# Design review: a nanobody against a Bacillaceae YqgQ family protein

Target, a YqgQ family protein from Bacillaceae: MNSVFDVQQLLKKFGIFVYIGERILDLELMESEIKDLYYSNLLSKDDLHKALSILRNEILIEKNRKKSGEEHGK

Starting nanobody, numbered sequentially along the chain: EVQLLESGGGEVQPGGSLRLSCAASGFTFSSRDMSWYRQAPGKQREWVSTINVGGGTQYAESVKGRFTISRDNAKNTLYLQMSSLRAEDTAVYYCATREISISGGKPTARIYWGQGTLVTVKP

Computed backbone of the complex, before any changes:
């Protein structure tokens, strides 16, 4: 498991389709869904850690892009 | 509070049929996607089927063509019609729904489970 796409494929195996339509919100929903699967005993601790690492890194990247864009006033 | 109550489980011979029901309360049933999951002894719980608000359906590959999900919004009831049952379909079947809320601009999902109903397909 190495990408956001792989996390999406994992969620699809559990019938979970994330589609808010805004990237940061979609990533945050995916994080919440992954946690909920783990606490429902549907996901291993290893898969939890791998998925959270991927999602949190991507969220950080996207938030930094938005912050940089806002500081340039565009 | 969300409450989900499954019924209709029992013993059946291979090739047989059963219809599961799930009575729902504590939320607006017609505005929520509804799902069935199952858990065989000693195995991880797995997704079986989902019916969305618009009536669109999705199935796990292992049950396609044999199981049919449906809903009756007037009765707040979810159904699973199971046919051509096999020994590997033996499991506790759970009704479920996901609640998505936004707090502080951040979406949060929570799944709600029923107590389960046992389906046993004799070998």
């Amino acid at each position: 498991m190495n990408s956001v796409f792989d996390v999406q494929q994992l969620l699809k195996k559990f019938g979970i389709f994330v589609y808010i339509g805004e990237r940061i919100l979609d990533l945050e929903l995916m994080e919440s869904e992954i946690k909920d699967l783990y606490y429902s005993n549907l996901l291993s601790k290893d898969d939890l850690h791998k998925a959270l690492s991927i999602l949190r890194n991507e969220i950080l990247i996207e938030k930094n892009r938005k912050k940089s864009g806002e500081e340039h006033g565009k | 509070e969300v409450q989900l109550l499954e019924s209709g489980g029992g013993e059946v011979q291979p090739g047989g049929s059963l219809r599961l029901s799930c009575a729902a309360s504590g939320f607006t049933f017609s505005s929520r996607d509804m799902s069935w999951y199952r858990q065989a002894p000693g195995k991880q719980r797995e997704w079986v089927s989902t019916i969305n608000v618009g009536g669109g359906t999705q199935y796990a590959e292992s049950v396609k063509g044999r199981f049919t999900i449906s809903r009756d919004n007037a009765k707040n009831t979810l159904y699973l019609q199971m046919s051509s049952l096999r020994a590997e379909d033996t499991a506790v079947y759970y009704c479920a729904t996901r609640e998505i809320s936004i707090s502080g601009g951040k979406p949060t999902a929570r799944i709600y489970w029923g107590q389960g109903t046992l389906v046993t397909v004799k070998p």

Nothing was measured in the lab: every structure was computed, and each effect was judged from the predicted interface.

## CDR3 and the target helix around Leu29

The first variant, Gly105Phe/Ala109Asn/Arg110Gly, was predicted to destabilize the complex greatly. In the starting CDR3, Ala109 made a backbone hydrogen bond to target Ser32 and rested against Glu33. Gly105 only grazed target Leu25 and Glu28, as Arg110 did Asp36. The variant could not be placed reliably on the target, so its contacts were unknown, and no single mutation could be blamed.

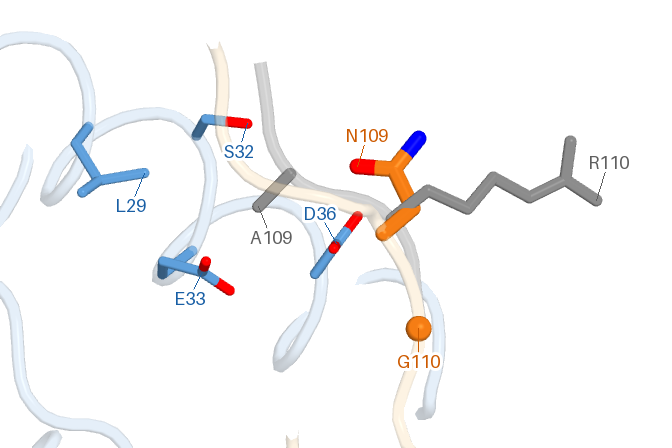
Ala109Asn and Arg110Gly near target Leu29, Ser32, Glu33 and Asp36, with old side chains in gray, new ones in orange and target residues in blue. Here and below, any dashes link polar atoms that lie close in one sampled model; the text follows the consensus of the predictions, so the two can differ.

Pro107Met was a poorer predicted binder than the starting design. Pro107 had nestled among target Ile20, Leu25, Glu28 and Leu29, a largely hydrophobic patch. Methionine is hydrophobic too, yet it gave no dependable binding mode, suggesting that proline's compact ring or its restraint of the backbone mattered.

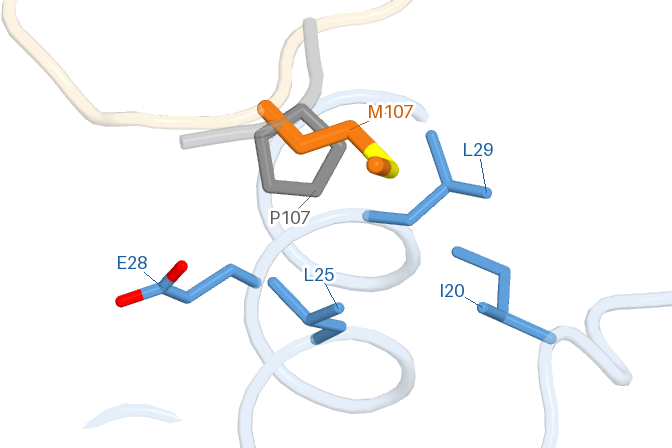
Pro107Met with target Ile20, Leu25, Glu28 and Leu29.

The calculation also disfavored Gly105Met/Pro107Trp. Large side chains replaced both the glycine at the edge of that patch and the proline within it. Crowding or a changed loop shape was plausible, but the modelled complex was too uncertain to show either.

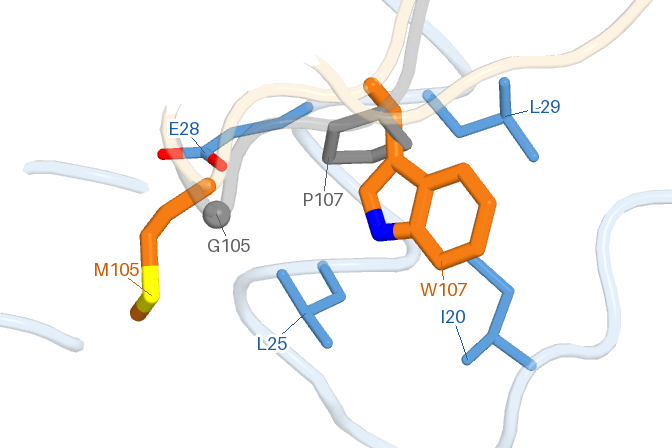
Gly105Met/Pro107Trp beside target Ile20, Leu25, Glu28 and Leu29.

Pro107Arg/Ala109Arg was predicted to be deleterious. The original residues touched target Glu28 and Glu33, respectively, so arginines might have formed salt bridges. No trustworthy arrangement emerged, however, and complementary charge apparently could not replace the fit of the smaller residues.

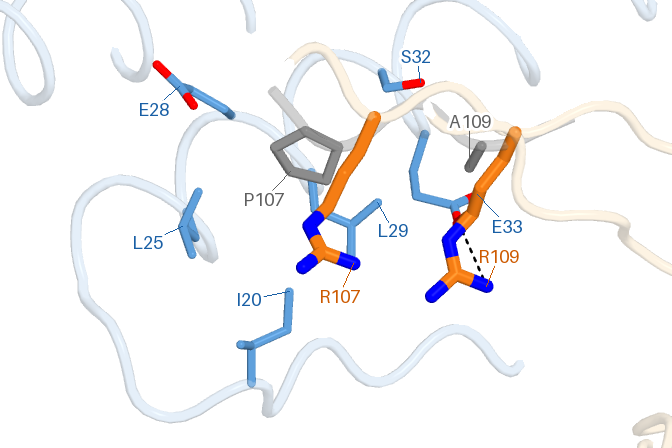
Pro107Arg/Ala109Arg with target Ile20, Leu25, Glu28, Leu29, Ser32 and Glu33.

Ser101Ile was predicted to stabilize the complex and became the running best. Neither serine nor isoleucine at this CDR3 position kept a consistent contact with the target. Elsewhere, binder Thr50 came to lie against target Phe17, while binder Ala109 lost its hydrogen bond to target Ser32 and its close fit with Glu33. The effect may have been indirect, through loop shape; the contacts did not explain it.

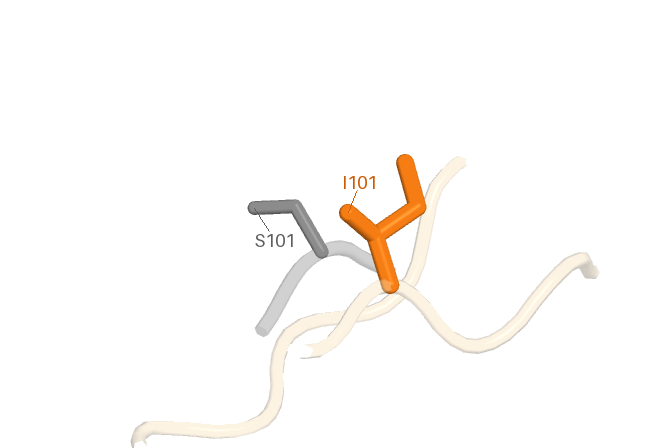
Ser101Ile, with no target residue close enough to be drawn.

Built on that design, Ile102Arg/Pro107Gly/Ala109Gly was strongly disfavored by the calculation. Ile102 had only brushed target Leu25, and Ala109 now lay loosely by target Leu29 and Glu33, leaving Pro107 as the only well-engaged residue replaced. The variant's position on the target was unresolved. The glycines may have made CDR3 too flexible, although the arginine could also have contributed.

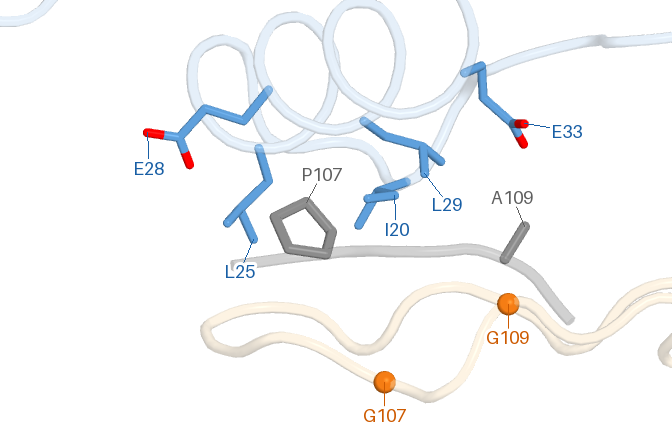
Pro107Gly and Ala109Gly, laid onto the earlier design's pose, with target Ile20, Leu25, Glu28, Leu29 and Glu33.

## The target's Lys12 to Ile20 segment and the adjoining helix

Asp33Trp/Gln58Glu/Ile100Val was a better predicted binder, and all three mutations joined Ser101Ile in the running best. In CDR1, Asp33 had touched and hydrogen-bonded to target Tyr19; tryptophan gave up the bond but lay against both Phe17 and Tyr19, an aromatic match for that loop. In CDR2, Glu58 turned a hydrogen bond with target Lys12 into a salt bridge and kept the contact with Phe17. Val100 fitted against target Ile20 and Leu29, which isoleucine had only skimmed in the preceding design. The gain could not be assigned to any one mutation.

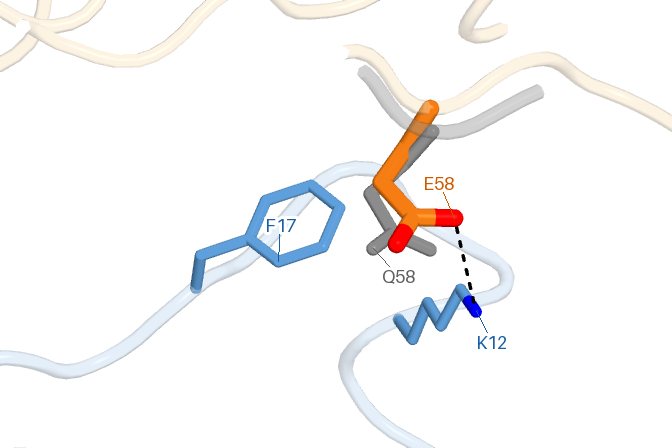
Gln58Glu with target Lys12 and Phe17.

Pro107Tyr was predicted to be highly deleterious. The proline had still been seated among target Ile20, Leu25, Glu28 and Leu29, and with tyrosine there was no credible placement of the nanobody. As with methionine, a larger side chain seemed unable to supply proline's shape or rigidity.

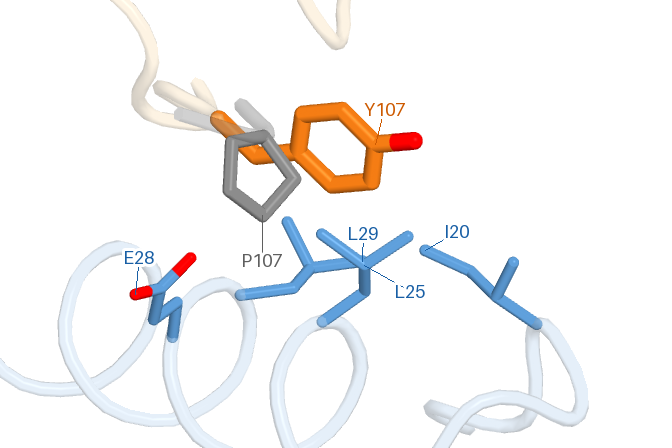
Pro107Tyr beside target Ile20, Leu25, Glu28 and Leu29.

Trp33Phe/Glu58Asn was a poorer predicted binder than the running best. Both new residues still touched target Phe17, but the smaller ring of Phe33 no longer reached target Tyr19, and the short, neutral Asn58 lost both the packing and the salt bridge with target Lys12. Either loss could have accounted for the decline.

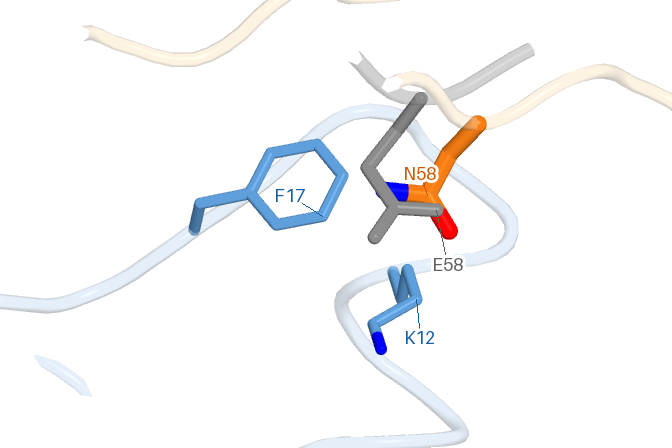
Glu58Asn with target Lys12 and Phe17.

The calculation heavily disfavored Arg98Asn/Gly105Tyr/Thr108His. Arg98 had lain against target Ile16 and formed a salt bridge with Glu33, a role for which asparagine lacks both length and charge. Gly105 was peripheral, and Thr108 made only glancing contact with target Leu29 and Ser32. Losing the arginine was a likely cause, but it was not tested alone, and the new contacts could not be determined.

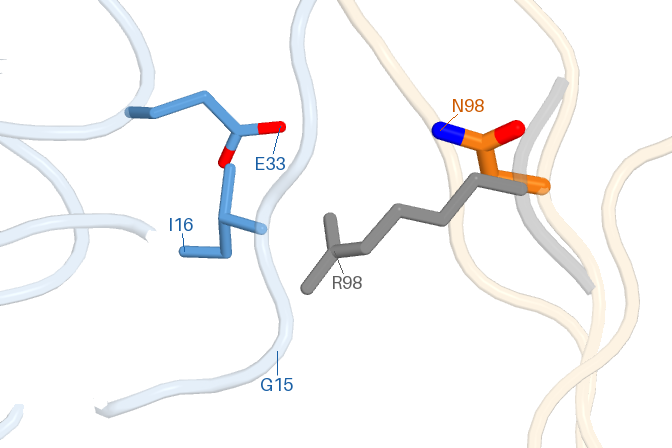
Arg98Asn, laid onto the earlier design's pose, with target Gly15, Ile16 and Glu33.

On its own, Glu58Arg was predicted to destabilize the complex severely. The glutamate had paired with target Lys12 while touching Phe17, and the mutation put a longer, positive side chain in its place. Repulsion from the lysine was a reasonable inference, though there was no reliable structure to confirm it.

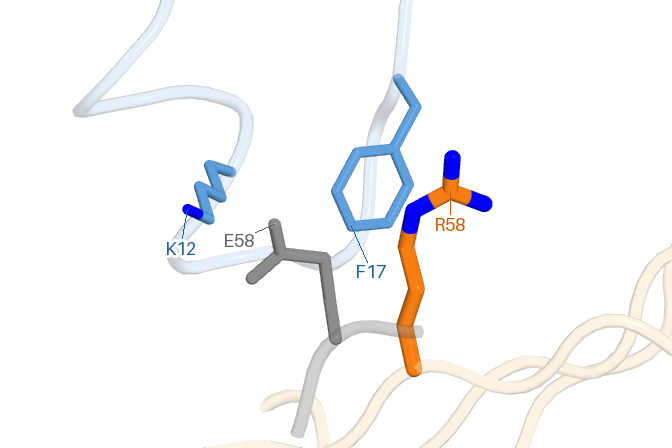
Glu58Arg beside target Lys12 and Phe17.

Glu58Val/Val100Leu/Ala109Val was a far poorer predicted binder. It removed the charge facing target Lys12, changed the branching of the side chain against target Ile20 and Leu29, and added bulk where Ala109 lightly met the target helix. No well-defined complex was obtained. The result fitted a need for the salt bridge, without excluding harm from the CDR3 mutations.

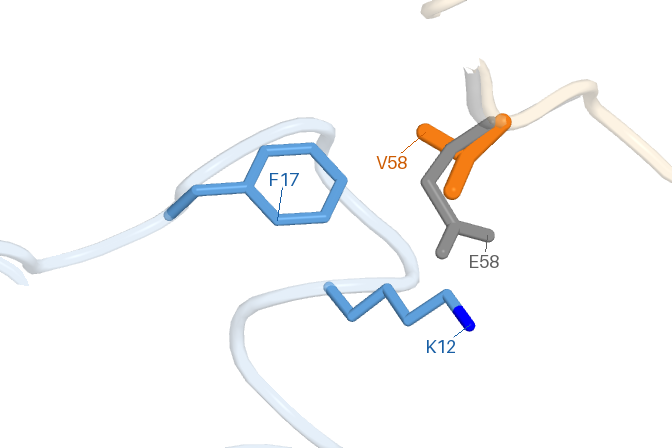
Glu58Val, laid onto the earlier design's pose, with target Lys12 and Phe17.

## The patch around target Ile20 and Leu29, and the interface rim

Val100Ile/Thr108Ser was predicted to be beneficial and was carried forward as the running best. The restored isoleucine sat against target Ile20 and Leu29 as valine had, and Ser108 stayed as loosely engaged with target Leu29 and Ser32 as threonine. Binder Pro107 lost its contact with target Ile20. Isoleucine may have filled the patch more fully, but the contacts gave no clear explanation, and the two mutations were not separated.

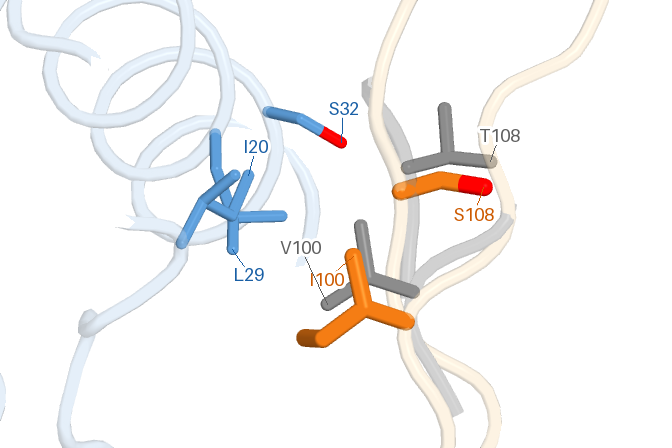
Val100Ile/Thr108Ser with target Ile20, Leu29 and Ser32.

A large destabilization of the complex was predicted for Trp33Glu/Pro107Val. An acid replaced the ring that spanned target Phe17 and Tyr19, and valine replaced the proline against target Leu25, Glu28 and Leu29. The binding geometry was left uncertain; both patches may have been weakened at once.

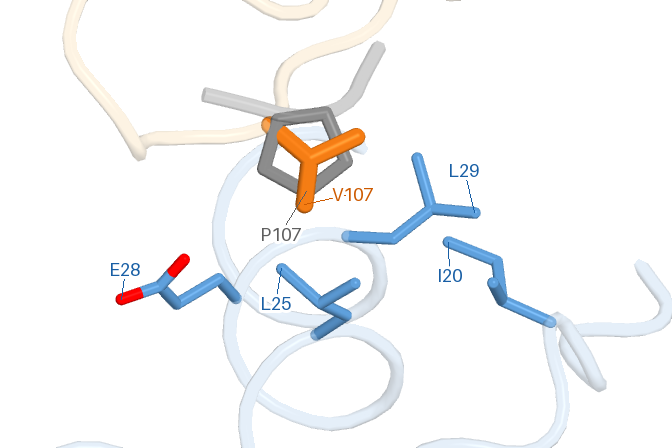
Pro107Val with target Ile20, Leu25, Glu28 and Leu29.

Trp33Glu/Ile100Arg/Pro107Ile was likewise strongly disfavored by the calculation. Here the nanobody settled in a shifted position. Its Arg100 kept target Leu29, lost Ile20 and formed a salt bridge with target Glu33, while its Ile107 retained the proline's contacts and added target Ile20. The binder's Glu33, however, left target Phe17 and Tyr19 and only grazed Gly15 and Ile16.

Binder Trp47 and Thr50 also came away from target Phe17, and Trp47 exchanged target Lys12 for Lys13. Binder Tyr37 and Gln44 gained contacts with target Leu42 and Asn41, respectively. The new interactions apparently did not make up for uncovering the target's aromatic loop.

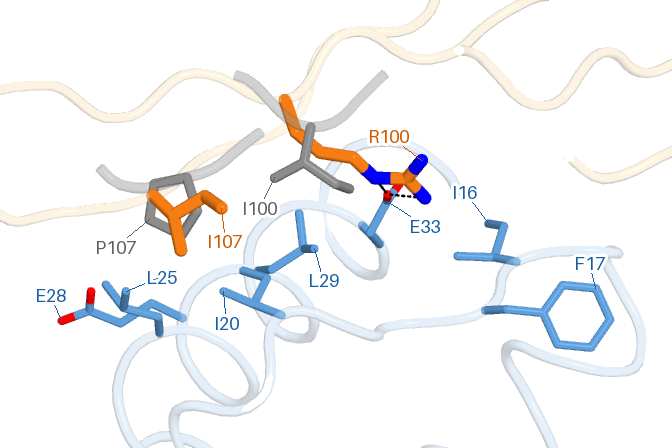
Ile100Arg and Pro107Ile with target Ile16, Phe17, Ile20, Leu25, Glu28, Leu29 and Glu33.

Asn52Leu, in CDR2, was predicted to be deleterious. Neither residue engaged the target consistently, and the only change elsewhere was that binder Pro107 regained target Ile20. The contacts did not account for the decline.

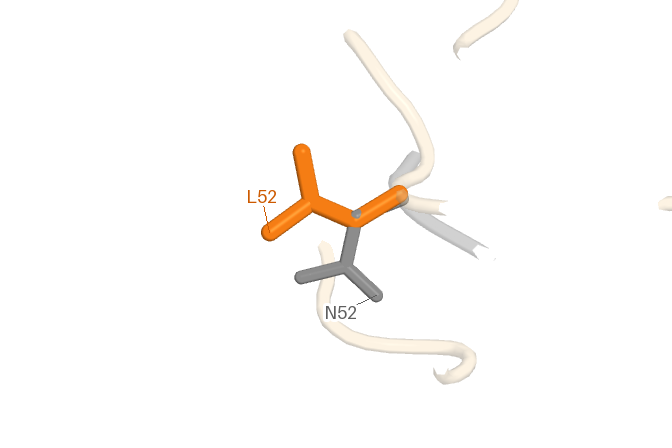
Asn52Leu, with no target residue near enough to be shown.

## The interface as a whole

The best design overall came from the Val100Ile/Thr108Ser variant and differed from the start by Asp33Trp/Gln58Glu/Ser101Ile/Thr108Ser. It was a far better predicted binder than the starting nanobody, although confidence in its modelled interface was only moderate.

Final design: EVQLLESGGGEVQPGGSLRLSCAASGFTFSSRWMSWYRQAPGKQREWVSTINVGGGTEYAESVKGRFTISRDNAKNTLYLQMSSLRAEDTAVYYCATREIIISGGKPSARIYWGQGTLVTVKP

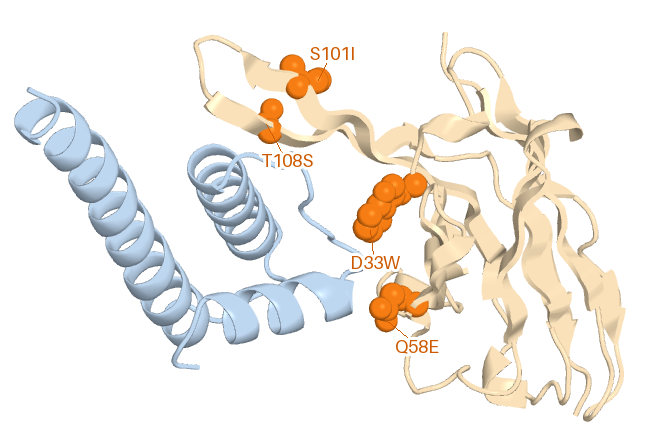
The final complex, with the target in pale blue, the binder in pale orange and side chains that differ from the start as orange spheres.

The predictions favored a binder that covered the target's aromatic loop and paired with the lysine nearby. That meant a large aromatic residue at binder position 33, where tryptophan spanned target Phe17 and Tyr19, and glutamate at position 58 opposite target Lys12. Binder Trp47 and Thr50 completed the cover of Phe17. In the framework, Tyr37 hydrogen-bonded to the backbone of target Phe14 and Gln44 met target Leu42, but none of these supporting residues was mutated.

In CDR3, the favored arrangement had Arg98 paired with target Glu33, isoleucine or valine at position 100 against target Ile20 and Leu29, and proline at position 107 against target Leu25, Glu28 and Leu29. Isoleucine at position 101 was preferred to serine despite making no lasting contact, whereas Ser108 was supported only in combination with Ile100.

The clearest changes to avoid were replacing binder Pro107, which was disfavored in every variant that did so, and reversing the charge at position 58. Leucine at position 52 was also disfavored on its own. Bulky residues at position 105 and replacements of Trp33, Arg98 or Ala109 appeared only in poorer predicted binders, but always alongside other mutations, so the case against each was less certain.